The starting design was an antibody Fv that sat across the N-terminal segment and neighbouring strands and loops of its target, a bacterial transcriptional coactivator p15 (PC4) C-terminal domain-containing protein.

Target sequence: MADIKFDIVKSFGVISEGKDGWKKEVNLVSWNGRKPKLDIREWDENHEKMSKGITLTASEVAELKKILAGLDEDSFEE

Starting design: VH: QVQLVQSGAEVKKPGSSVKVSCKVSGGSIYKSGTNWVRQAPGQGLEWMGRIILILNTTNYAQKFQGRVTITADESTSTAYMELSSLRSEDTAVYYCARMNSSDSLDIWGQGTMVTVSS VL: DIQMTQSPSSLSASVGDRVTITCQASQDIEDILNWYQHKPGKAPNLLISDASKLATGVPSRFSGSGSGTHFTFTISSLQPEDIATYYCQHLDDFTPATFGQGTKLEIK

Structure prediction before any mutation:
């Protein structure tokens, strides 16, 4: 029985750093050898362990870009 | 070599809960998805849900959302499926199955008969 | 959840016949589709993954094809041991999985 495979095919950057060397990253990841998807999650330093995250298809990324382009970061002020 | 061994048959009353175990023998459950599938008499296969520990995810079929809870204990290599608020139509054989990296269920447990009757 | 619709619901055929079962998905699932054989008293048995990839140890008389929303499963020459119910299924790591309702295959 084969394990789930993942391959980080491209790294886009680090959004933030957590403790013990964990980083919240934006990457292009191929799951089980399938077409890569955008992936946002925390990884340990060696990319061996991961947090819960989210995957996005190319079309979902396109829609997310539109939504984020309209975001005003001042809306986070309470 | 790798086997999924399920807990034994159960008889339950309506309104109660059942928790079925699925132990991975000869392997680990961390990097593989454990899926739960049932078949009621005269009915087809129904996918109930899945847990994938390395992804920290659970997913449930909409039909069972709110009544099913799937968990796992990596230290004992055992997954669990708990179905609550049982009714007679929940009488079925319940299977656990491991998914592989081809997104298919190639290794199955022996099945657990759950009978719900008064 | 994605809906999977199989046709026919049941089928009778003679030994040696070519048998065809179809499966339609309610949305595009690429080639991410499995076929299973299920006999009474046994766990389901994987026959085909990725719409067309024969699982290890499965006889070559079984085949599958299709992509997107329409898929076909074929037994080229029906054998007595092929009496079973056959299911298509979409399954991935990220979304809820779905089985078709099944096709009962009987031999005349």
């Amino acid at each position: 029985m084969a394990d789930i495979k993942f391959d980080i095919v491209k790294s886009f950057g680090v959004i933030s750093e957590g403790k013990d060397g964990w980083k919240k990253e934006v990457n292009l990841v191929s799951w089980n050898g399938r077409k890569p998807k955008l992936d946002i999650r925390e990884w340990d330093e060696n990319h061996e362990k991961m947090s819960k995250g989210i995957t996005l298809t190319a079309s979902e990324v396109a829609e997310l870009k539109k939504i984020l382009a309209g975001l005003d970061e001042d809306s986070f002020e309470e | 070599q790798v086997q999924l061994v399920q807990s034994g048959a159960e008889v339950k009353k309506p309104g109660s809960s059942v928790k079925v175990s699925c132990k991975v023998s000869g392997g680990s459950i961390y990097k593989s998805g454990t899926n739960w599938v049932r078949q009621a008499p005269g009915q087809g296969l129904e996918w109930m849900g899945r847990i994938i520990l390395i992804l920290n995810t659970t997913n449930y079929a909409q039909k069972f959302q709110g009544r099913v809870t799937i968990t796992a204990d990596e230290s004992t290599s055992t997954a669990y499926m708990e179905l609550s608020s049982l009714r007679s139509e929940d009488t079925a054989v319940y299977y656990c199955a491991r998914m592989n990296s081809s997104d298919s269920l190639d290794i199955w447990g022996q099945g657990t008969m759950v009978t719900v009757s008064s | 959840d994605i809906q999977m619709t199989q046709s026919p619901s049941s089928l009778s055929a003679s030994v040696g016949d070519r048998v065809t079962i179809t499966c339609q998905a309610s949305q595009d699932i690429e080639d991410i589709l499995n076929w299973y054989q299920h006999k009474p008293g046994k766990a389901p048995n994987l026959l085909i993954s990725d719409a067309s990839k024969l699982a290890t140890g499965v006889p070559s008389r079984f085949s599958g094809s299709g992509s997107g929303t329409h898929f076909t499963f074929t037994i080229s020459s029906l054998q007595p041991e092929d009496i079973a119910t056959y299911y298509c299924q979409h399954l991935d790591d990220f979304t809820p999985a779905t089985f078709g309702q099944g096709t009962k295959l009987e031999i005349k």

All structures and outcomes here were computed, not measured. Numbering runs sequentially along each chain; binder residues are marked VH or VL, and unmarked residues belong to the target.

Target R34 formed salt bridges with VH D103, VL D31 and VL D50, and lay against VL I32. VH K31 rested on D3 and paired its backbone with that of I4, which VH I52 also contacted. VH L55 and VL F94 covered W31, with VL F94 reaching T55, while VH D103 and VL D93 hydrogen-bonded to N32. VH I54 met M50, VH N56 bonded to the M50 backbone, and VH N56 and VH T57 lay against K52. Each step was compared with the parent, the best design up to that point.

In step 1, the VL L91->I variant was predicted to bind the target about as well, and the parent stayed. Neither isomer made lasting contact from this CDR-L3 position. A new hydrogen bond from the VH S102 backbone to R34 brought no evident benefit.

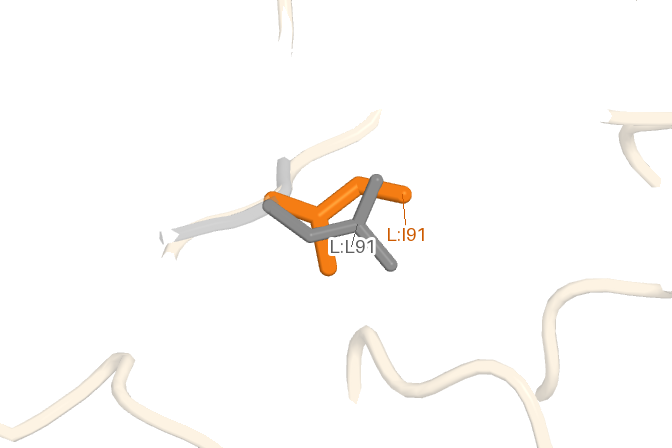
VL L91->I, with the old side chain gray and the new one orange; target residues, blue in the close-ups, are too distant to appear here. Only one of the repeated predictions is pictured each time, with dashes for its possible hydrogen bonds; the text follows the consensus of the predictions, so the two can differ.

When step 2 introduced VH S32->M/VH N100->L/VH S101->N/VL D50->Q, predicted binding was greatly weakened. The small, polar VH residues had skimmed the target's N-terminus, and VL D50 had paired with R34. The variant could not be placed reliably, so crowding and the lost charge were only possible causes.

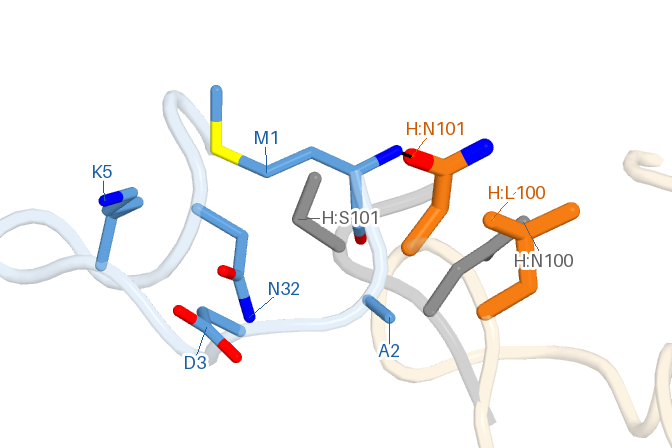
VH S101->N/VH N100->L beside target M1, A2, D3, K5 and N32.

Given VH G33->Q/VH L55->Y/VH N56->D/VH S102->Q in step 3, modelled binding dropped. The edits added bulk near I4, W31 and R34 and replaced the amide bonded to the M50 backbone with an acid. No dependable complex emerged to show which mattered.

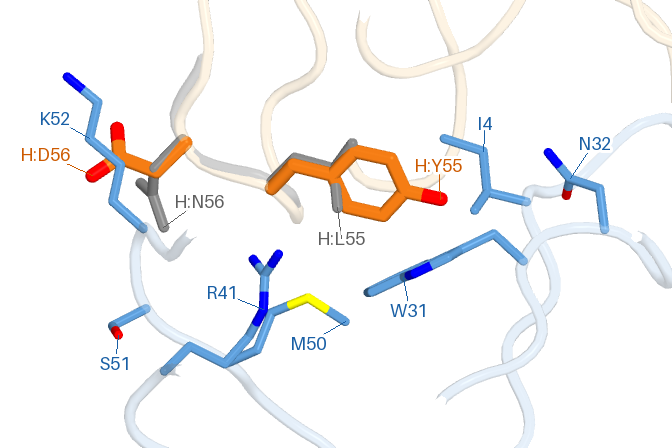
VH L55->Y/VH N56->D among target residues including W31, R41, M50 and K52.

Step 4, VH K31->R/VL E30->D, brought no predicted gain or loss and was set aside. Both edits conserved charge. Arginine kept the contact with D3 and the backbone pairing with I4, and neither acid at VL 30 engaged the target consistently.

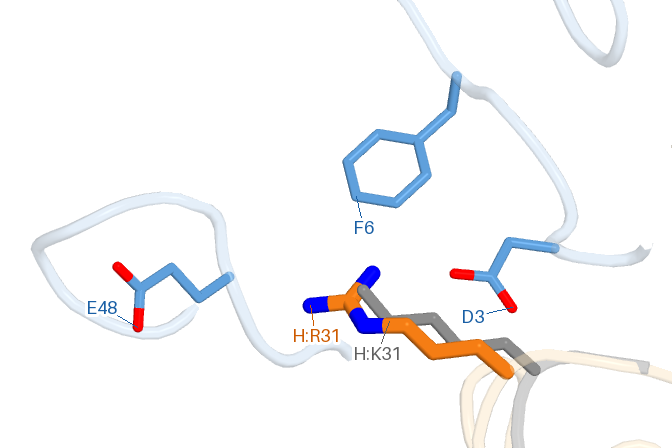
VH K31->R with target D3, F6 and E48.

The VL I32->D variant of step 5 was predicted to bind far worse. This CDR-L1 isoleucine had lain against R34, and without it the binding geometry became uncertain. Although an acid might seem a natural partner for arginine, it probably removed useful nonpolar surface and crowded more negative charge into an already acidic site.

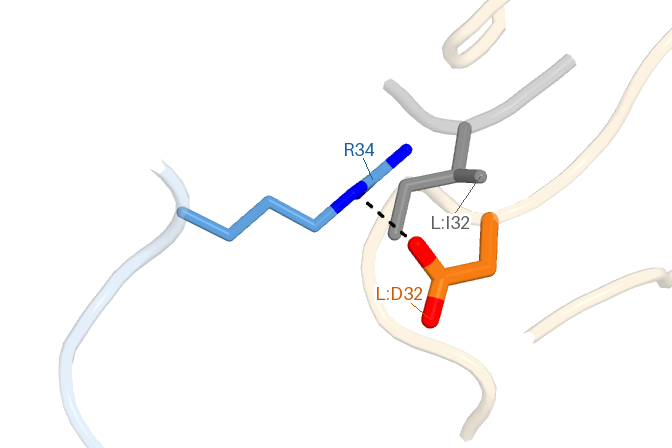
VL I32->D next to target R34.

With VH L55->A introduced in step 6, computed binding improved, and the variant became the parent. Alanine still contacted W31, and its backbone now hydrogen-bonded to R41. In CDR-H3, the backbones of VH S101 and VH S102 gained bonds to A2 and R34 respectively, while VH I54 lost M50 and VL D93 lost its bond to N32. The smaller side chain may have let CDR-H2 settle more comfortably against the bulky tryptophan.

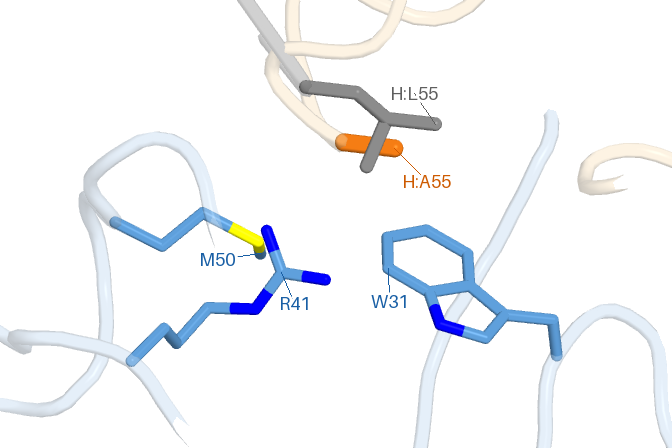
VH L55->A with target W31, R41 and M50.

Given VH S102->D/VH D106->H/VL D50->P/VL F94->Y in step 7, predicted binding fell. The histidine reached M1, and the tyrosine added K37 to its contacts with W31 and T55. However, R34 lost both the salt bridge from VL D50 and the backbone bond from VH S102, which plausibly outweighed those additions.

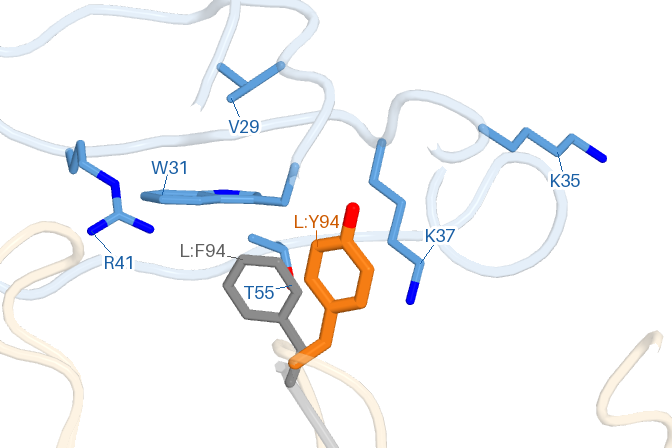
VL F94->Y among target residues including W31, K37 and T55.

Step 8, VH K31->N/VH S32->L, was dropped for weaker predicted binding. In CDR-H1, asparagine preserved the I4 backbone pairing and added a hydrogen bond to D3, while leucine only grazed D3 and I4. The contacts did not explain the decline.

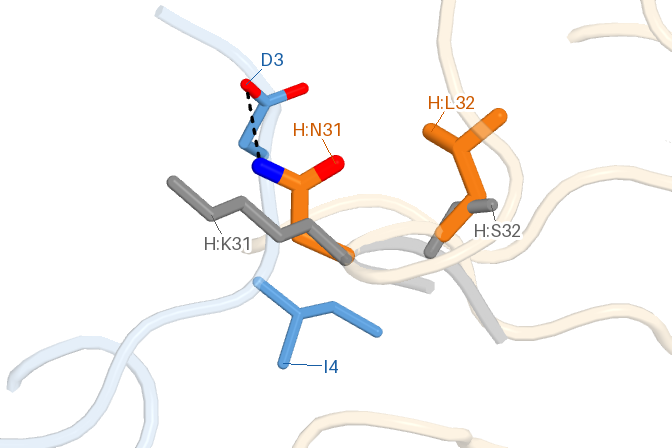
VH K31->N/VH S32->L beside target D3 and I4.

In step 9, the VH I54->W/VH R98->W variant was computed to bind far worse. VH I54 had rested against F6, and VH R98 had only brushed M1. No trustworthy arrangement was found for the variant. Tryptophan might have overfilled the space by F6 or disturbed the base of CDR-H3.

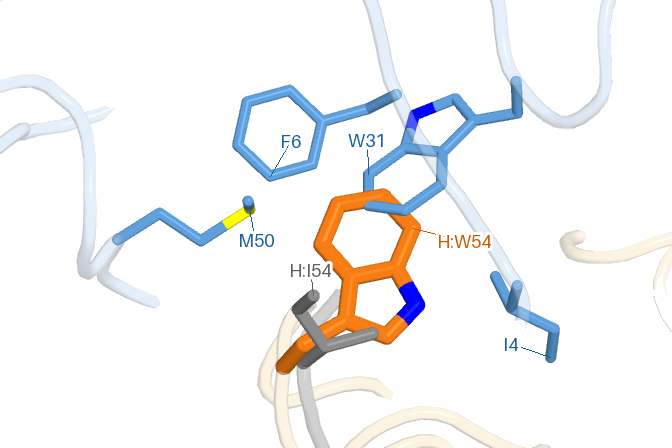
VH I54->W, laid onto the parent's pose, with target I4, F6, W31 and M50.

When VH T57->S/VL D93->L entered the parent in step 10, predicted binding improved, and both edits were carried forward. VH 57 had no persistent contact before or after. VL 93 stayed against W31, now offering the indole ring a hydrocarbon side chain in place of a carboxylate, and the VH N100 backbone gained a bond to N32. The better hydrophobic match was a reasonable explanation, though neither edit was tried alone.

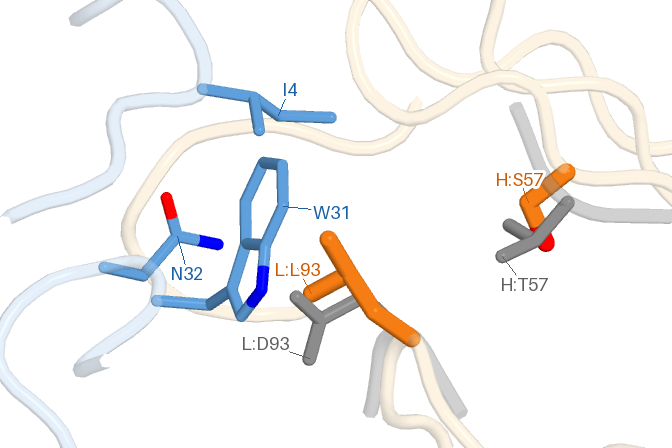
VL D93->L/VH T57->S with target I4, W31 and N32.

Given VH K31->V/VH I54->Y/VL D31->Q/VL D92->Q in step 11, modelled binding stayed level, and the parent was retained. Valine kept the backbone pairing with I4. Tyrosine spread across I4, F6 and M50 and bonded to the E48 backbone. Those gains may have been offset by losses, including the VL D31 salt bridge to R34 and the hold of VH A55 on W31 and R41.

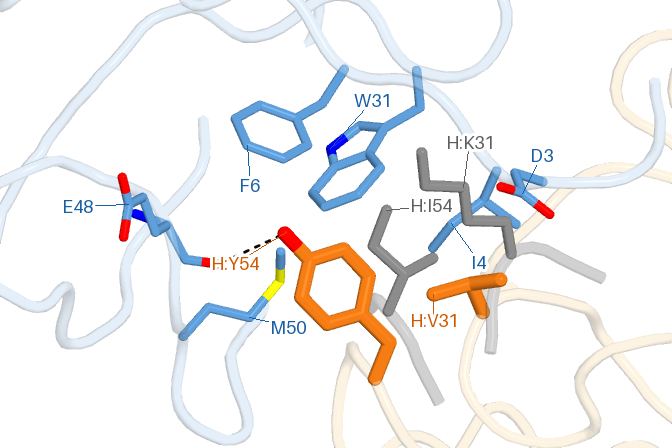
VH I54->Y/VH K31->V with target D3, I4, F6, W31, E48 and M50.

Step 12, VH K31->R/VH A55->L/VL E30->D/VL I32->E, was predicted to bind worse and was discarded. Restoring leucine at VH 55 removed the backbone bond to R41, and glutamate lay against R34 without forming a salt bridge. Because the other two edits had been neutral together in step 4, suspicion fell on VH 55 and VL 32.

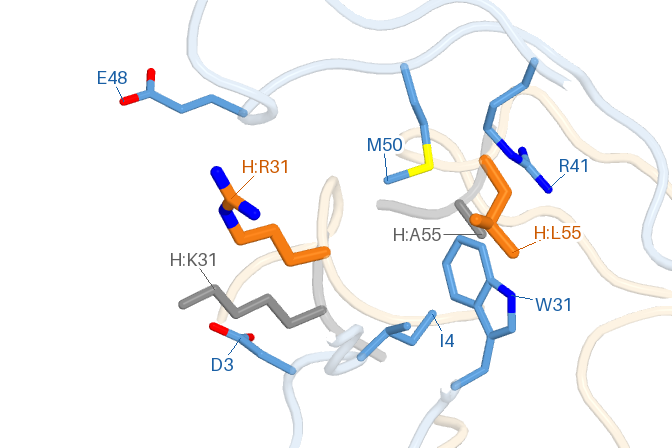
VH A55->L/VH K31->R among target residues including D3, I4, W31 and R41.

The VH S32->T/VH A55->F variant of step 13 bound worse in the prediction. Threonine reached A2, and phenylalanine contacted I4, W31 and M50 while pairing its backbone with K52. Yet the R41 bond disappeared, VH I54 left F6, and VH N56 lost its interactions with M50 and S51. The large ring seemed to gain contact by displacing its neighbours.

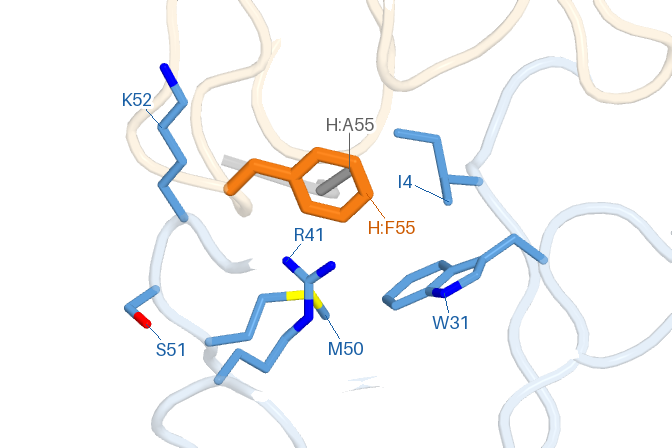
VH A55->F with target I4, W31, R41, M50, S51 and K52.

Introducing VH I54->L in step 14 left predicted binding essentially unchanged, and the parent stood. Leucine kept F6 and exchanged W31 for M50, while VH I52 and VL L93 picked up I4. This hydrophobic patch apparently accepted either isomer.

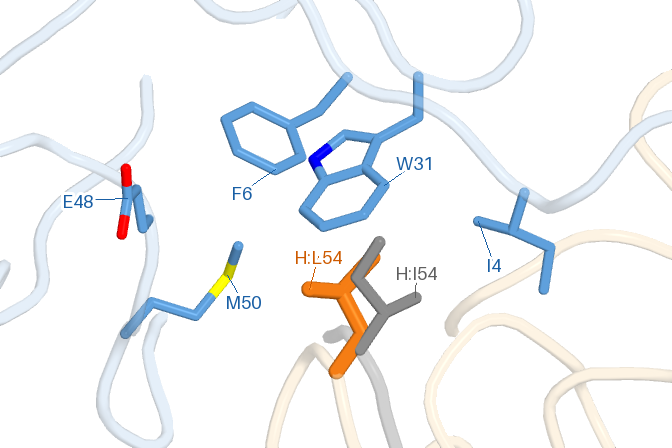
VH I54->L with target I4, F6, W31, E48 and M50.

With VH Y30->R/VH I54->L/VH A55->L/VH N56->R in step 15, computed binding held level, and nothing was carried forward. VH R56 kept the bond to the M50 backbone and the contact with S51, VH L54 covered I4, F6 and M50, and VH R30 found no lasting partner. VH L55 again lacked the R41 bond, so leucine there was either tolerated in this setting or compensated by the other edits.

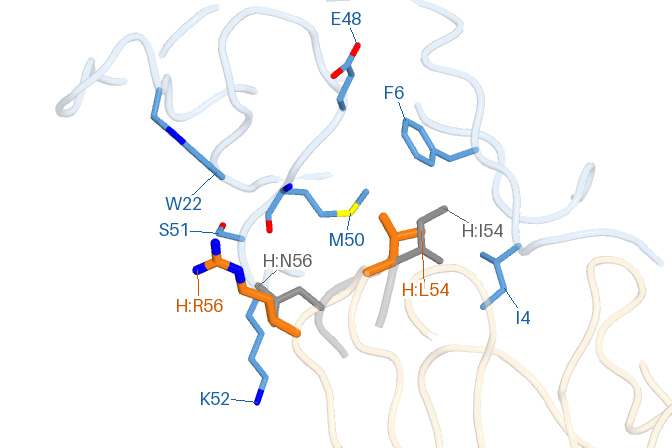
VH I54->L/VH N56->R among target residues including I4, F6, M50, S51 and K52.

Step 16, VH Y30->R/VH A55->L/VH T58->I/VL L93->I, was rejected, with weaker binding expected. VL I93 contacted I4 and W31, and the new residues at VH 30 and VH 58 made no stable contact. As in step 12, leucine at VH 55 came with lost contacts to R41, F6 and S51, suggesting a less favorable seating of CDR-H2.

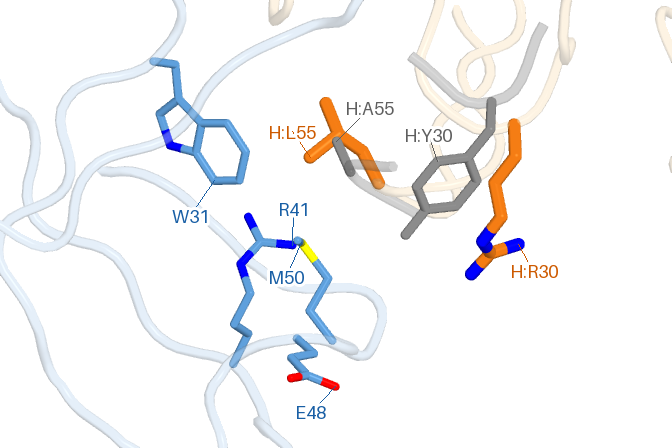
VH A55->L/VH Y30->R with target W31, R41, E48 and M50.

In step 17, the VH I54->L/VH N56->R/VL L91->I/VL D92->E variant was predicted to bind better and became the parent. Glutamate, a methylene longer than aspartate, formed a salt bridge with K37 from a previously unengaged CDR-L3 position. VH L54 covered F6 and M50, and VH R56 lay along S51 and K52, although the hydrogen bonds to M50 and R41 were lost and VH A55 loosened from W31. The edits at VH 54 and VL 91 had each been neutral alone, which pointed toward the new salt bridge, the arginine or the combination.

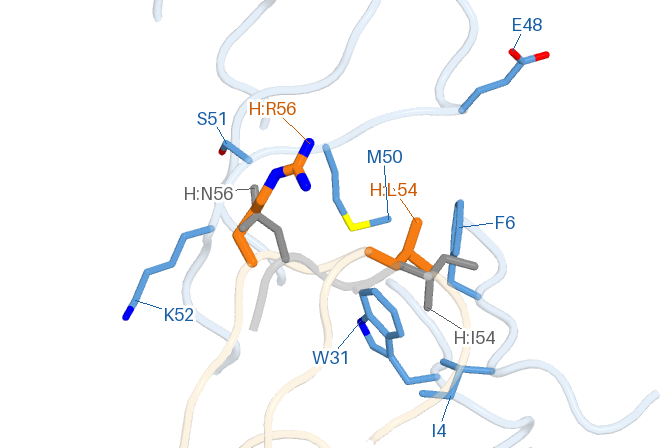
VH I54->L/VH N56->R among target residues including F6, W31, M50, S51 and K52.

When step 18 introduced VH S28->H/VH K31->N/VH S32->F/VH A55->Q, predicted binding weakened. Histidine lost a faint contact with D3, the other CDR-H1 contacts persisted, and glutamine leaned on W31 where alanine had lightly touched several residues. The contacts gave no clear cause, though larger residues at VH 32 and VH 55 had accompanied earlier declines.

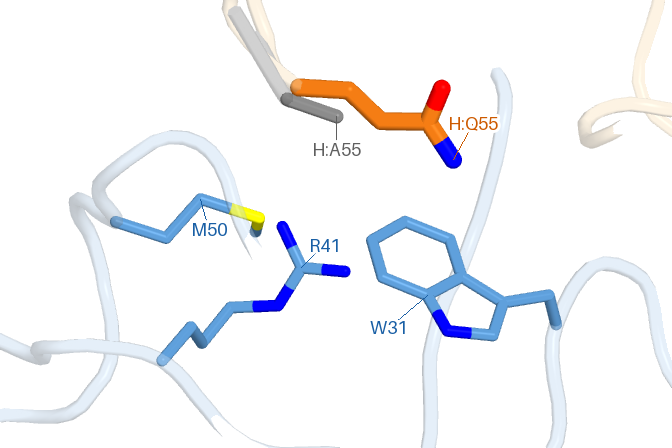
VH A55->Q with target W31, R41 and M50.

The best design was therefore the one from step 17, predicted to bind far better than the start, with a confidently modelled interface. It carried VH I54->L/VH L55->A/VH N56->R/VH T57->S/VL L91->I/VL D92->E/VL D93->L.

Final design: VH: QVQLVQSGAEVKKPGSSVKVSCKVSGGSIYKSGTNWVRQAPGQGLEWMGRIILLARSTNYAQKFQGRVTITADESTSTAYMELSSLRSEDTAVYYCARMNSSDSLDIWGQGTMVTVSS VL: DIQMTQSPSSLSASVGDRVTITCQASQDIEDILNWYQHKPGKAPNLLISDASKLATGVPSRFSGSGSGTHFTFTISSLQPEDIATYYCQHIELFTPATFGQGTKLEIK

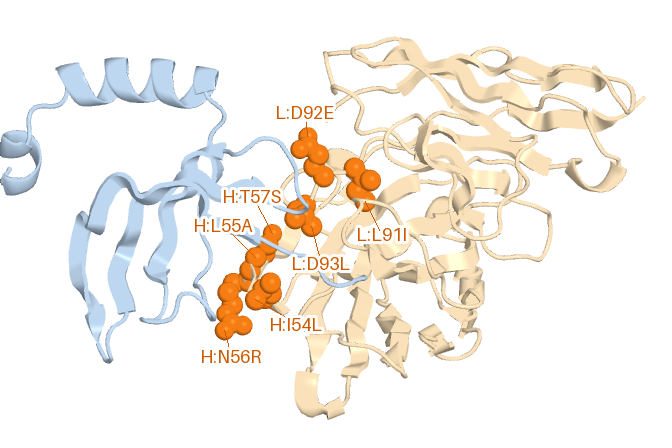
The whole final complex, with the target pale blue, the binder pale orange and the side chains that differ from the start as orange spheres.

Overall, the predictions favored a binder that surrounded target R34 with acids at VH 103, VL 31 and VL 50 while keeping a nonpolar isoleucine at VL 32, and that reached K37 with glutamate at VL 92. The hydrophobic surface of I4, F6, W31 and M50 suited aliphatic residues at VH 52, VH 54 and VL 93, with phenylalanine at VL 94. Beside them, a small residue was preferred at VH 55, where alanine gave the only improvement traced to a single edit, and arginine at VH 56 fitted along S51 and K52. VH 31 and VH 100 to 102 supplied backbone hydrogen bonds to I4, N32, A2 and R34, and the pairing at VH 31 survived every side chain tried.

The predictions argued most directly against aspartate at VL 32. On the weaker evidence of combined edits, they also disfavored removing the VL D50 charge, enlarging VH 32 or VH 55, and placing tryptophans at VH 54 and VH 98. Extra contacts from bigger side chains tended not to help when they cost the hold on R34 or the fit of CDR-H2.